# Side-chain chemistry at an antibody interface with a helix-turn-helix protein

A surface rich in charged and polar side chains is difficult to bind, because each group that gives up its water needs a suitable partner in return. The site considered here, on a helix-turn-helix protein from Rhodobacterales, mixes acidic and basic residues with a few aliphatic ones across helices and loops. The binder is an antibody Fv. All structures and binding outcomes below are computational predictions, with no experimental measurement behind them.

Target sequence: MNLRERVAKNIIDRRKSIGLSQEDLARQAGLSRAYVGKIENARFSVTIDTIEKIAHALEVEADVLFEPR

Starting Fv: VH: EVQLVESGGGLVQPGGSLRLSCAASGFTDGLKRMNWVRQAPGKGLEWVGEIISDFNDDTTHYAESVKGRFTISRDDSKNSLYLQMNSLKTEDTAVYYCARELRLRYSDDDDDEDLFPWGQGTTVTVSS VL: DIVMTQTPLSLSVTPGQPASISCKSSQSLLTFTGFTLLNWVLQKPGQSPQRLIYEASNRFSGVPDRFSGSGSGTDFTLKISRVEAEDVGVYYCMQHRQPKTFGQGTKLEIK

Residues are numbered sequentially along each chain, not by an antibody convention, and Fv residues are marked heavy or light. Each variant is built from and compared with the parent sequence, the best design up to that point.

## The heavy-chain loops and the edge of CDR-L1

Heavy p.Lys32Asn/p.Ile52Ser replaces a CDR-H1 lysine that pairs with target Glu23, close to the like charge of target Arg33, and a CDR-H2 isoleucine that rests on target Gly19 and Ser21. Predicted binding is far weaker, and no reliable complex emerges. Loss of the salt bridge, the nonpolar cover or both could be responsible.

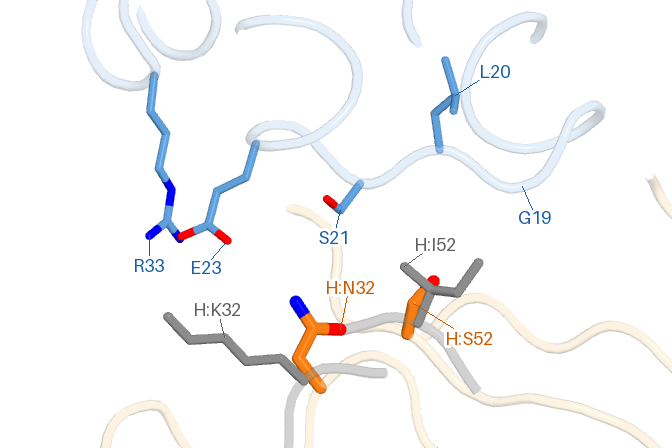
Heavy p.Lys32Asn/p.Ile52Ser overlaid on the parent pose, with old side chains in gray, new ones in orange and target residues, including Gly19, Ser21, Glu23 and Arg33, in blue. These views use one predicted model apiece and draw its polar contacts as dashes; a bond that most other predictions lack is treated as absent in the text.

In heavy p.Asp57Phe/p.Tyr106His, the outgoing aspartate forms a salt bridge with target Lys16, while the CDR-H3 tyrosine lies against target Glu23 and Arg27 and hydrogen-bonds to Asp24. The variant scores far below the parent sequence. Its placement is uncertain, but phenylalanine cannot balance a lysine's charge, and histidine may fall short of the tyrosine's partners.

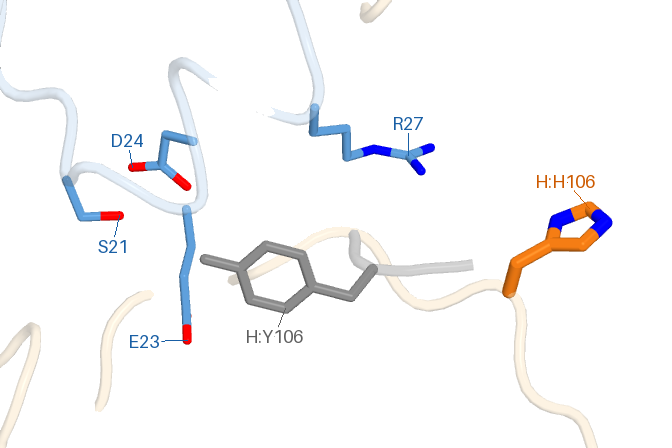
Heavy p.Tyr106His overlaid on the parent pose, near target Glu23, Asp24 and Arg27.

Light p.Thr33Ser removes a methyl group from a CDR-L1 residue that hydrogen-bonds to target Gln28 and contacts both Gln28 and His56. Predicted binding is essentially unchanged, and threonine is retained. Serine keeps only the packing against Gln28, which suggests that the other interactions contribute little here.

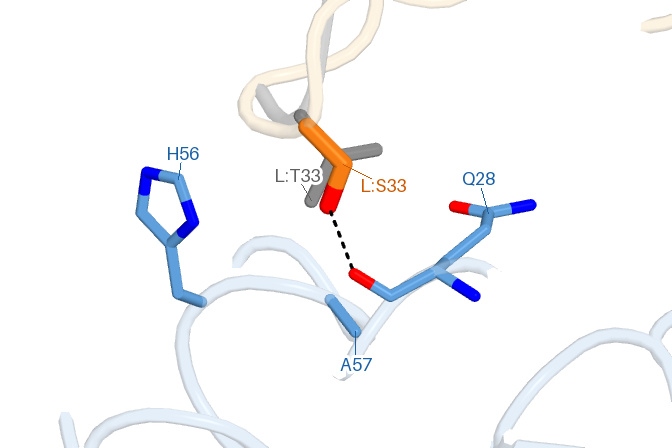
Light p.Thr33Ser beside target Gln28, His56 and Ala57.

Heavy p.Asp54Gln/p.Thr59Asp alters CDR-H2. Heavy Asp54 pairs with target Arg15, fits against Ser21 and Gln22, and hydrogen-bonds to the Gln22 backbone; heavy Thr59 touches target Lys16. The result is a much poorer predicted binder with no dependable pose. A plausible reading is that a carboxylate added at heavy position 59 cannot replace a precisely seated one at 54, although either mutation may do the harm.

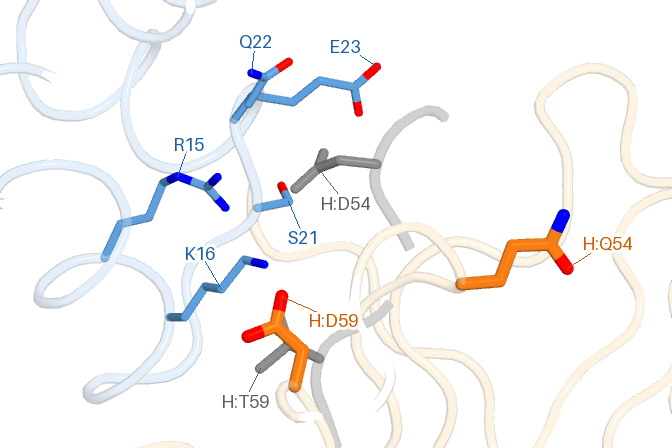
Heavy p.Asp54Gln/p.Thr59Asp overlaid on the parent pose, with target Arg15, Lys16, Ser21 and Gln22.

## CDR-L1 and CDR-H2

Light p.Phe35Glu puts an acid in place of a ring that leans on target Gln28. Predicted binding is stronger, and this variant becomes the parent sequence. The glutamate still contacts Gln28, now with a hydrogen bond, and forms a salt bridge with target Arg27. Elsewhere, heavy Phe55 gains contact with target Arg33, and heavy Tyr106 loses its hydrogen bond to target Asp24. Giving Arg27 a countercharge probably contributes to the gain.

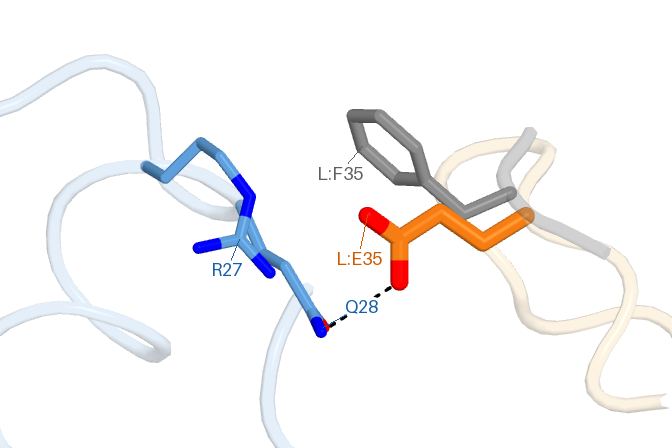
Light p.Phe35Glu beside target Arg27 and Gln28.

Heavy p.Thr59Ser/light p.Thr31Ser trims threonines that touch target Lys16 and Glu59, respectively. This variant scores below its parent. Heavy Ser59 still meets Lys16, whereas light Ser31 only grazes target Gln28 and Glu59. Looser packing without the methyl groups is a likely cause, though their effects cannot be separated.

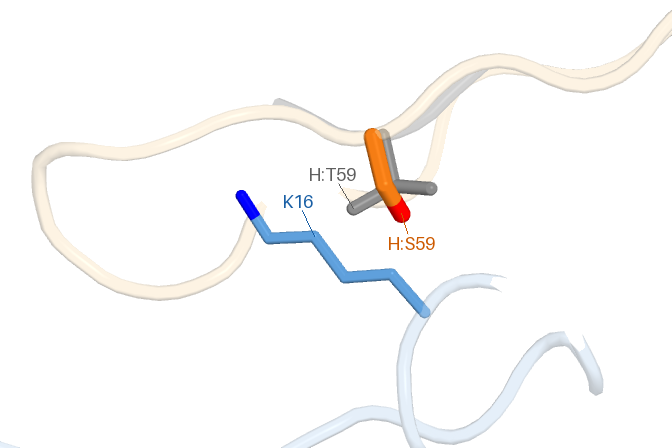
Heavy p.Thr59Ser next to target Lys16.

Heavy p.Ile52Thr/p.Asp54Pro changes the isoleucine covering target Gly19 and Ser21 and the aspartate engaging target Arg15, Ser21 and Gln22. Predicted binding is much weaker, and the Fv cannot be placed with confidence. Threonine offers less nonpolar surface, while proline removes the charge and may distort the loop.

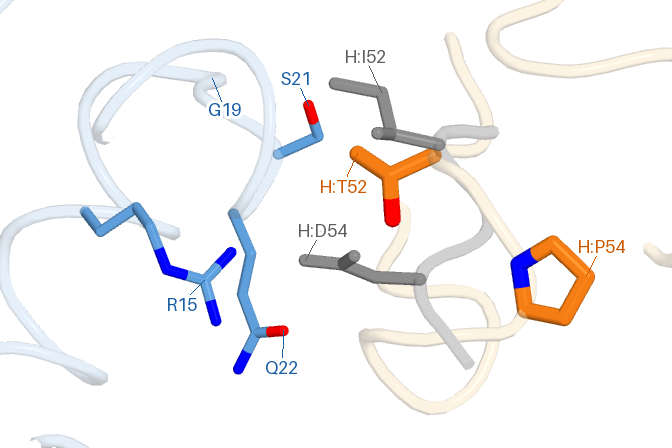
Heavy p.Ile52Thr/p.Asp54Pro overlaid on the parent pose, with target Arg15, Gly19, Ser21 and Gln22.

Heavy p.Asp54Leu/p.Tyr106Glu replaces the same aspartate along with the tyrosine, which now rests only on target Arg27. The variant is a far poorer predicted binder and has no well-defined pose. Leucine resembles aspartate in shape but can make neither its salt bridge nor its hydrogen bond. Every replacement of heavy Asp54 is consistent with a need for that carboxylate, yet each comes with a second mutation.

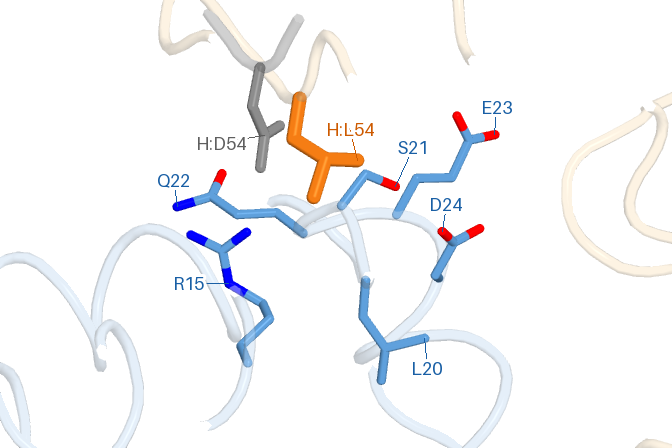
Heavy p.Asp54Leu overlaid on the parent pose, near target Arg15, Ser21 and Gln22.

## The target surfaces around Glu59 and Gly19

Heavy p.Ser107Tyr/light p.Phe32Trp enlarges a CDR-H3 serine with no persistent target contact and a CDR-L1 phenylalanine that lies on target His56 and Glu59, with a backbone hydrogen bond to His56. The pair scores above the parent sequence and is carried forward. Light Trp32 keeps those interactions and also reaches target Val60, while heavy Tyr107 finds no steady partner and light Thr33 loses its packing on target Gln28. The broader indole ring is the more evident explanation, but an indirect effect of the tyrosine remains possible.

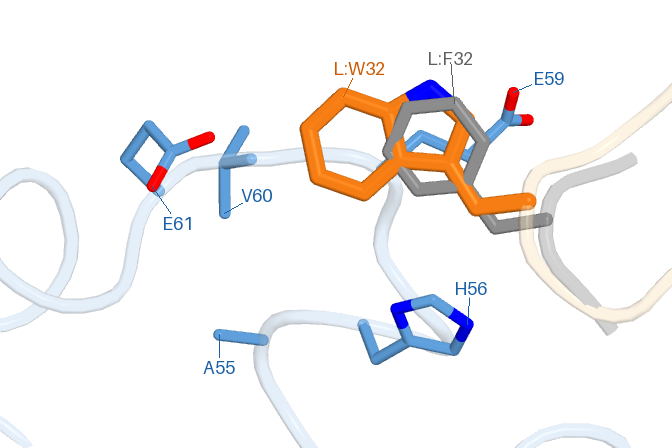
Light p.Phe32Trp with target His56, Glu59 and Val60.

In heavy p.Arg33Thr/light p.Thr31Met, the original arginine hydrogen-bonds to the backbone of target Gly19 and pairs with Asp24, and the original threonine touches target Glu59. Predicted binding is weaker. Heavy Thr33 makes no lasting contact, while light Met31 lies against target Gln28 and Glu59, and heavy Arg103 gains contact with target Leu20. The added packing apparently does not repay the lost polar interactions.

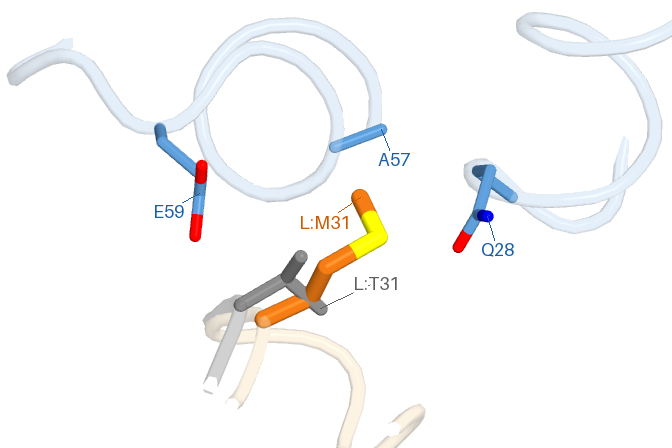
Light p.Thr31Met among target Gln28, Ala57 and Glu59.

Heavy p.Thr59Trp/light p.Arg97Tyr exchanges the threonine on target Lys16 and the CDR-L3 arginine paired with target Glu59. This is a poorer predicted binder. The tryptophan contacts target Lys16 and Leu20 and hydrogen-bonds to the Lys16 backbone; the tyrosine meets Glu59 through packing and a hydrogen bond. Heavy Lys32 loses its salt bridge, and heavy Ile52 and Asp54 lose packing on target Ser21 and Gln22, respectively. The cost may lie in the missing light-chain charge, in displacement by the bulky indole, or in both.

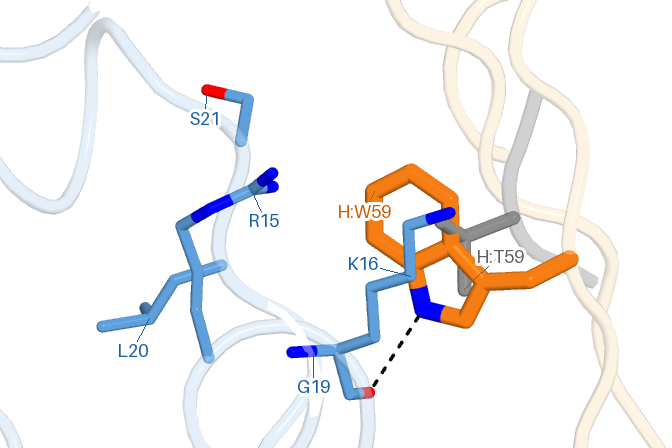
Heavy p.Thr59Trp near target Lys16, Gly19 and Leu20.

Heavy p.Arg33Asn/p.Thr59Trp makes the same change at the threonine beside target Lys16 and also replaces the arginine that spans target Gly19 and Asp24. It scores about level with the parent sequence, which is kept. Heavy Asn33 merely brushes target Ser21 and Asp24, but heavy Trp59 covers target Lys16, Gly19 and Leu20, and heavy His61, in the framework, gains contact with target Ser17. This packing may offset the loss of the arginine.

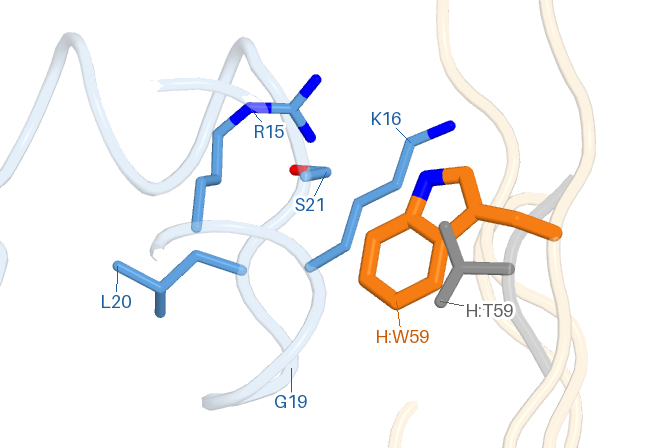
Heavy p.Thr59Trp with target Arg15, Lys16, Gly19, Leu20 and Ser21.

Light p.Trp32Met alone replaces the indole lying across target His56, Glu59 and Val60. Predicted binding is far weaker. Methionine contacts His56 and Glu59 and makes backbone hydrogen bonds to both, but no longer reaches Val60. This isolates the importance of the tryptophan, probably as a broad, rigid surface that a flexible chain cannot reproduce.

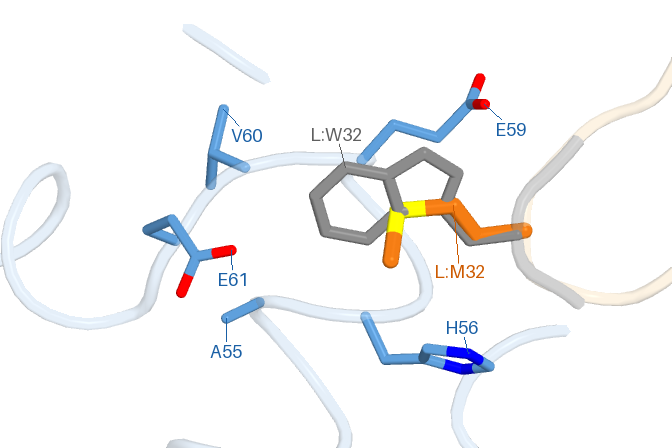
Light p.Trp32Met beside target His56, Glu59 and Val60.

Heavy p.Arg33Gln/light p.Trp32Lys removes that indole together with the arginine contacting target Gly19 and Asp24. The variant scores far below its parent and yields no trustworthy pose. Although lysine could in principle pair with target Glu59, its charge does not appear to make up for the ring and the arginine.

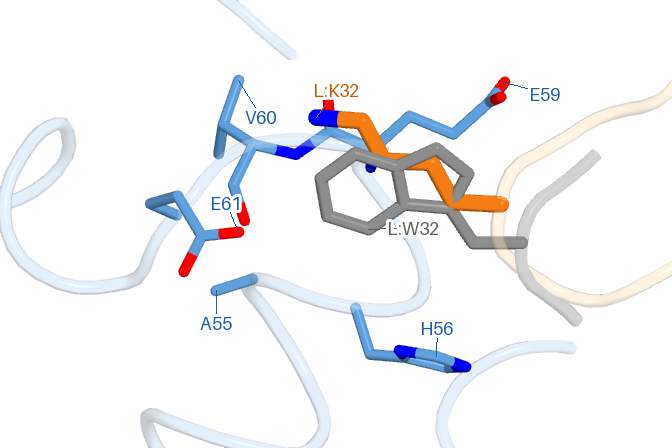
Light p.Trp32Lys overlaid on the parent pose, with target His56, Glu59, Val60 and Glu61.

## CDR-H3 and its neighboring loops

Heavy p.Arg33Ser/p.Arg103Lys changes two arginines at target Asp24: the first pairs with it and bonds to the Gly19 backbone, and the second now rests against it. A much poorer predicted binder results. Heavy Ser33 has no stable contact, and heavy Lys103 pairs with target Glu23. Light Glu35 regains packing on target Gln28, but heavy Asp54 loses its close fit against target Ser21 and Gln22, suggesting that the disturbance spreads to CDR-H2.

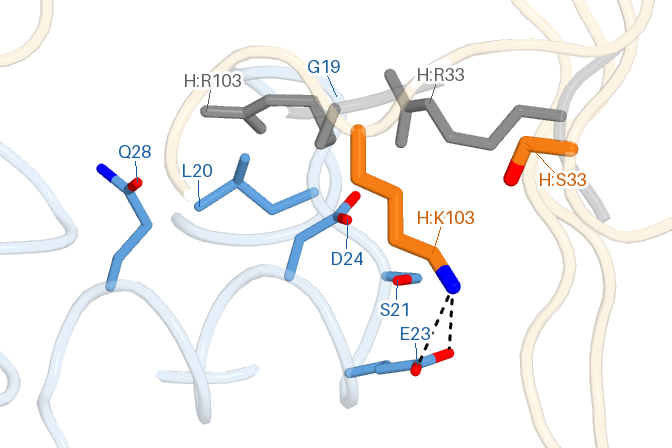
Heavy p.Arg33Ser/p.Arg103Lys near target Gly19, Glu23 and Asp24.

Heavy p.Arg105Phe/light p.Glu35Phe replaces an arginine that has no steady contact in this parent and reverts a glutamate that by now only skims target Gln28. Predicted binding is far stronger, and both mutations enter the parent sequence. Heavy Phe105 settles on target Leu20 and Gln28, and light Phe35 also meets Gln28. Heavy Tyr107 now lies against target Arg27 and hydrogen-bonds to Gln28, and heavy Asp109 pairs with Arg27, although heavy Lys32 loses its bridge to target Glu23. The rings plausibly bury more nonpolar surface while CDR-H3 takes over the glutamate's earlier role, but neither mutation can be credited alone.

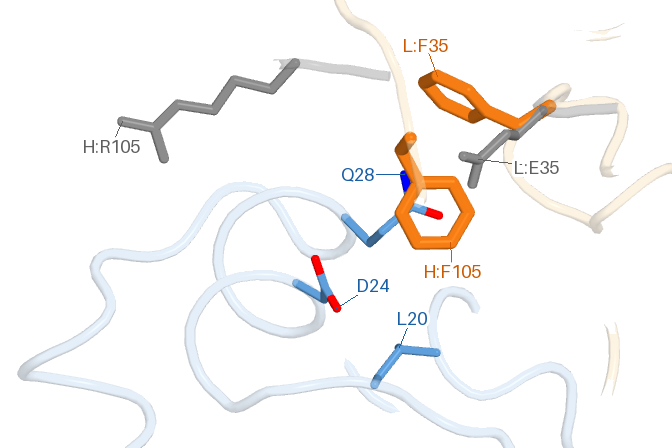
Heavy p.Arg105Phe/light p.Glu35Phe with target Leu20, Asp24 and Gln28, the earlier binder overlaid on the variant's pose.

Heavy p.Arg33Tyr/light p.Trp32Ser substitutes the arginine at target Gly19 and Asp24 and the tryptophan on target His56, Glu59 and Val60. It scores far below the parent sequence, with its orientation unresolved. Tyrosine lacks the positive charge and serine offers little packing surface, so both sites probably suffer.

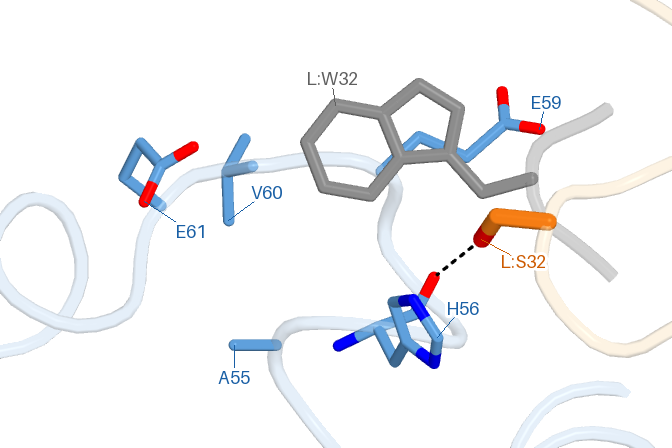
Light p.Trp32Ser near target His56, Glu59 and Val60.

## The interface as a whole

The best design carries heavy p.Arg105Phe/p.Ser107Tyr and light p.Phe32Trp, with light position 35 back at phenylalanine. It is a far better predicted binder than the starting Fv, and its interface is modelled with confidence.

Final Fv: VH: EVQLVESGGGLVQPGGSLRLSCAASGFTDGLKRMNWVRQAPGKGLEWVGEIISDFNDDTTHYAESVKGRFTISRDDSKNSLYLQMNSLKTEDTAVYYCARELRLFYYDDDDDEDLFPWGQGTTVTVSS VL: DIVMTQTPLSLSVTPGQPASISCKSSQSLLTWTGFTLLNWVLQKPGQSPQRLIYEASNRFSGVPDRFSGSGSGTDFTLKISRVEAEDVGVYYCMQHRQPKTFGQGTKLEIK

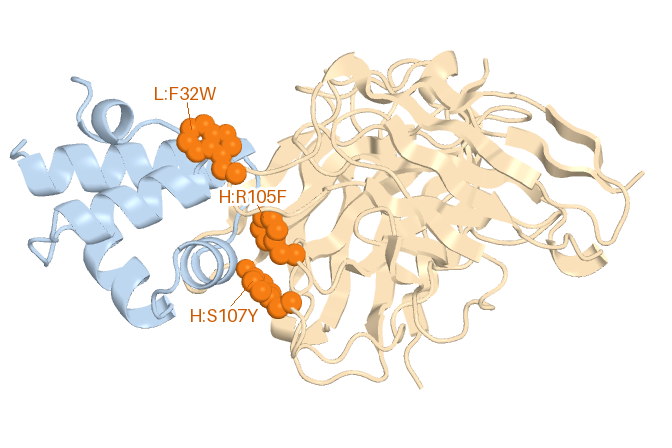
The whole final complex, with the target in pale blue, the binder in pale orange and side chains that differ from the start as orange spheres.

The predictions favor aromatic packing surrounded by matched charges. The clearest preference is for a broad ring at light position 32, where tryptophan covers target His56, Glu59 and Val60. Heavy Phe105 and light Phe35 are favored together around target Leu20 and Gln28, with heavy Tyr107, Asp109 and Asp110 engaging target Arg27. An acid at light position 35 helps in the earlier setting, where Arg27 has no salt bridge.

The favored charge pattern places heavy Asp54 against target Arg15 and Arg33, heavy Asp57 against target Lys16, heavy Arg33 against target Asp24 and light Arg97 against target Glu59. Nonpolar heavy Ile52 covers target Gly19 and Ser21. These preferences rest on paired mutations and are individually less certain. Light position 33 tolerates serine, and tryptophan at heavy position 59 may compensate for losing heavy Arg33. Otherwise, the predictions argue against neutralizing these charged residues, shrinking heavy Ile52 or exchanging light Trp32 for a small or flexible side chain.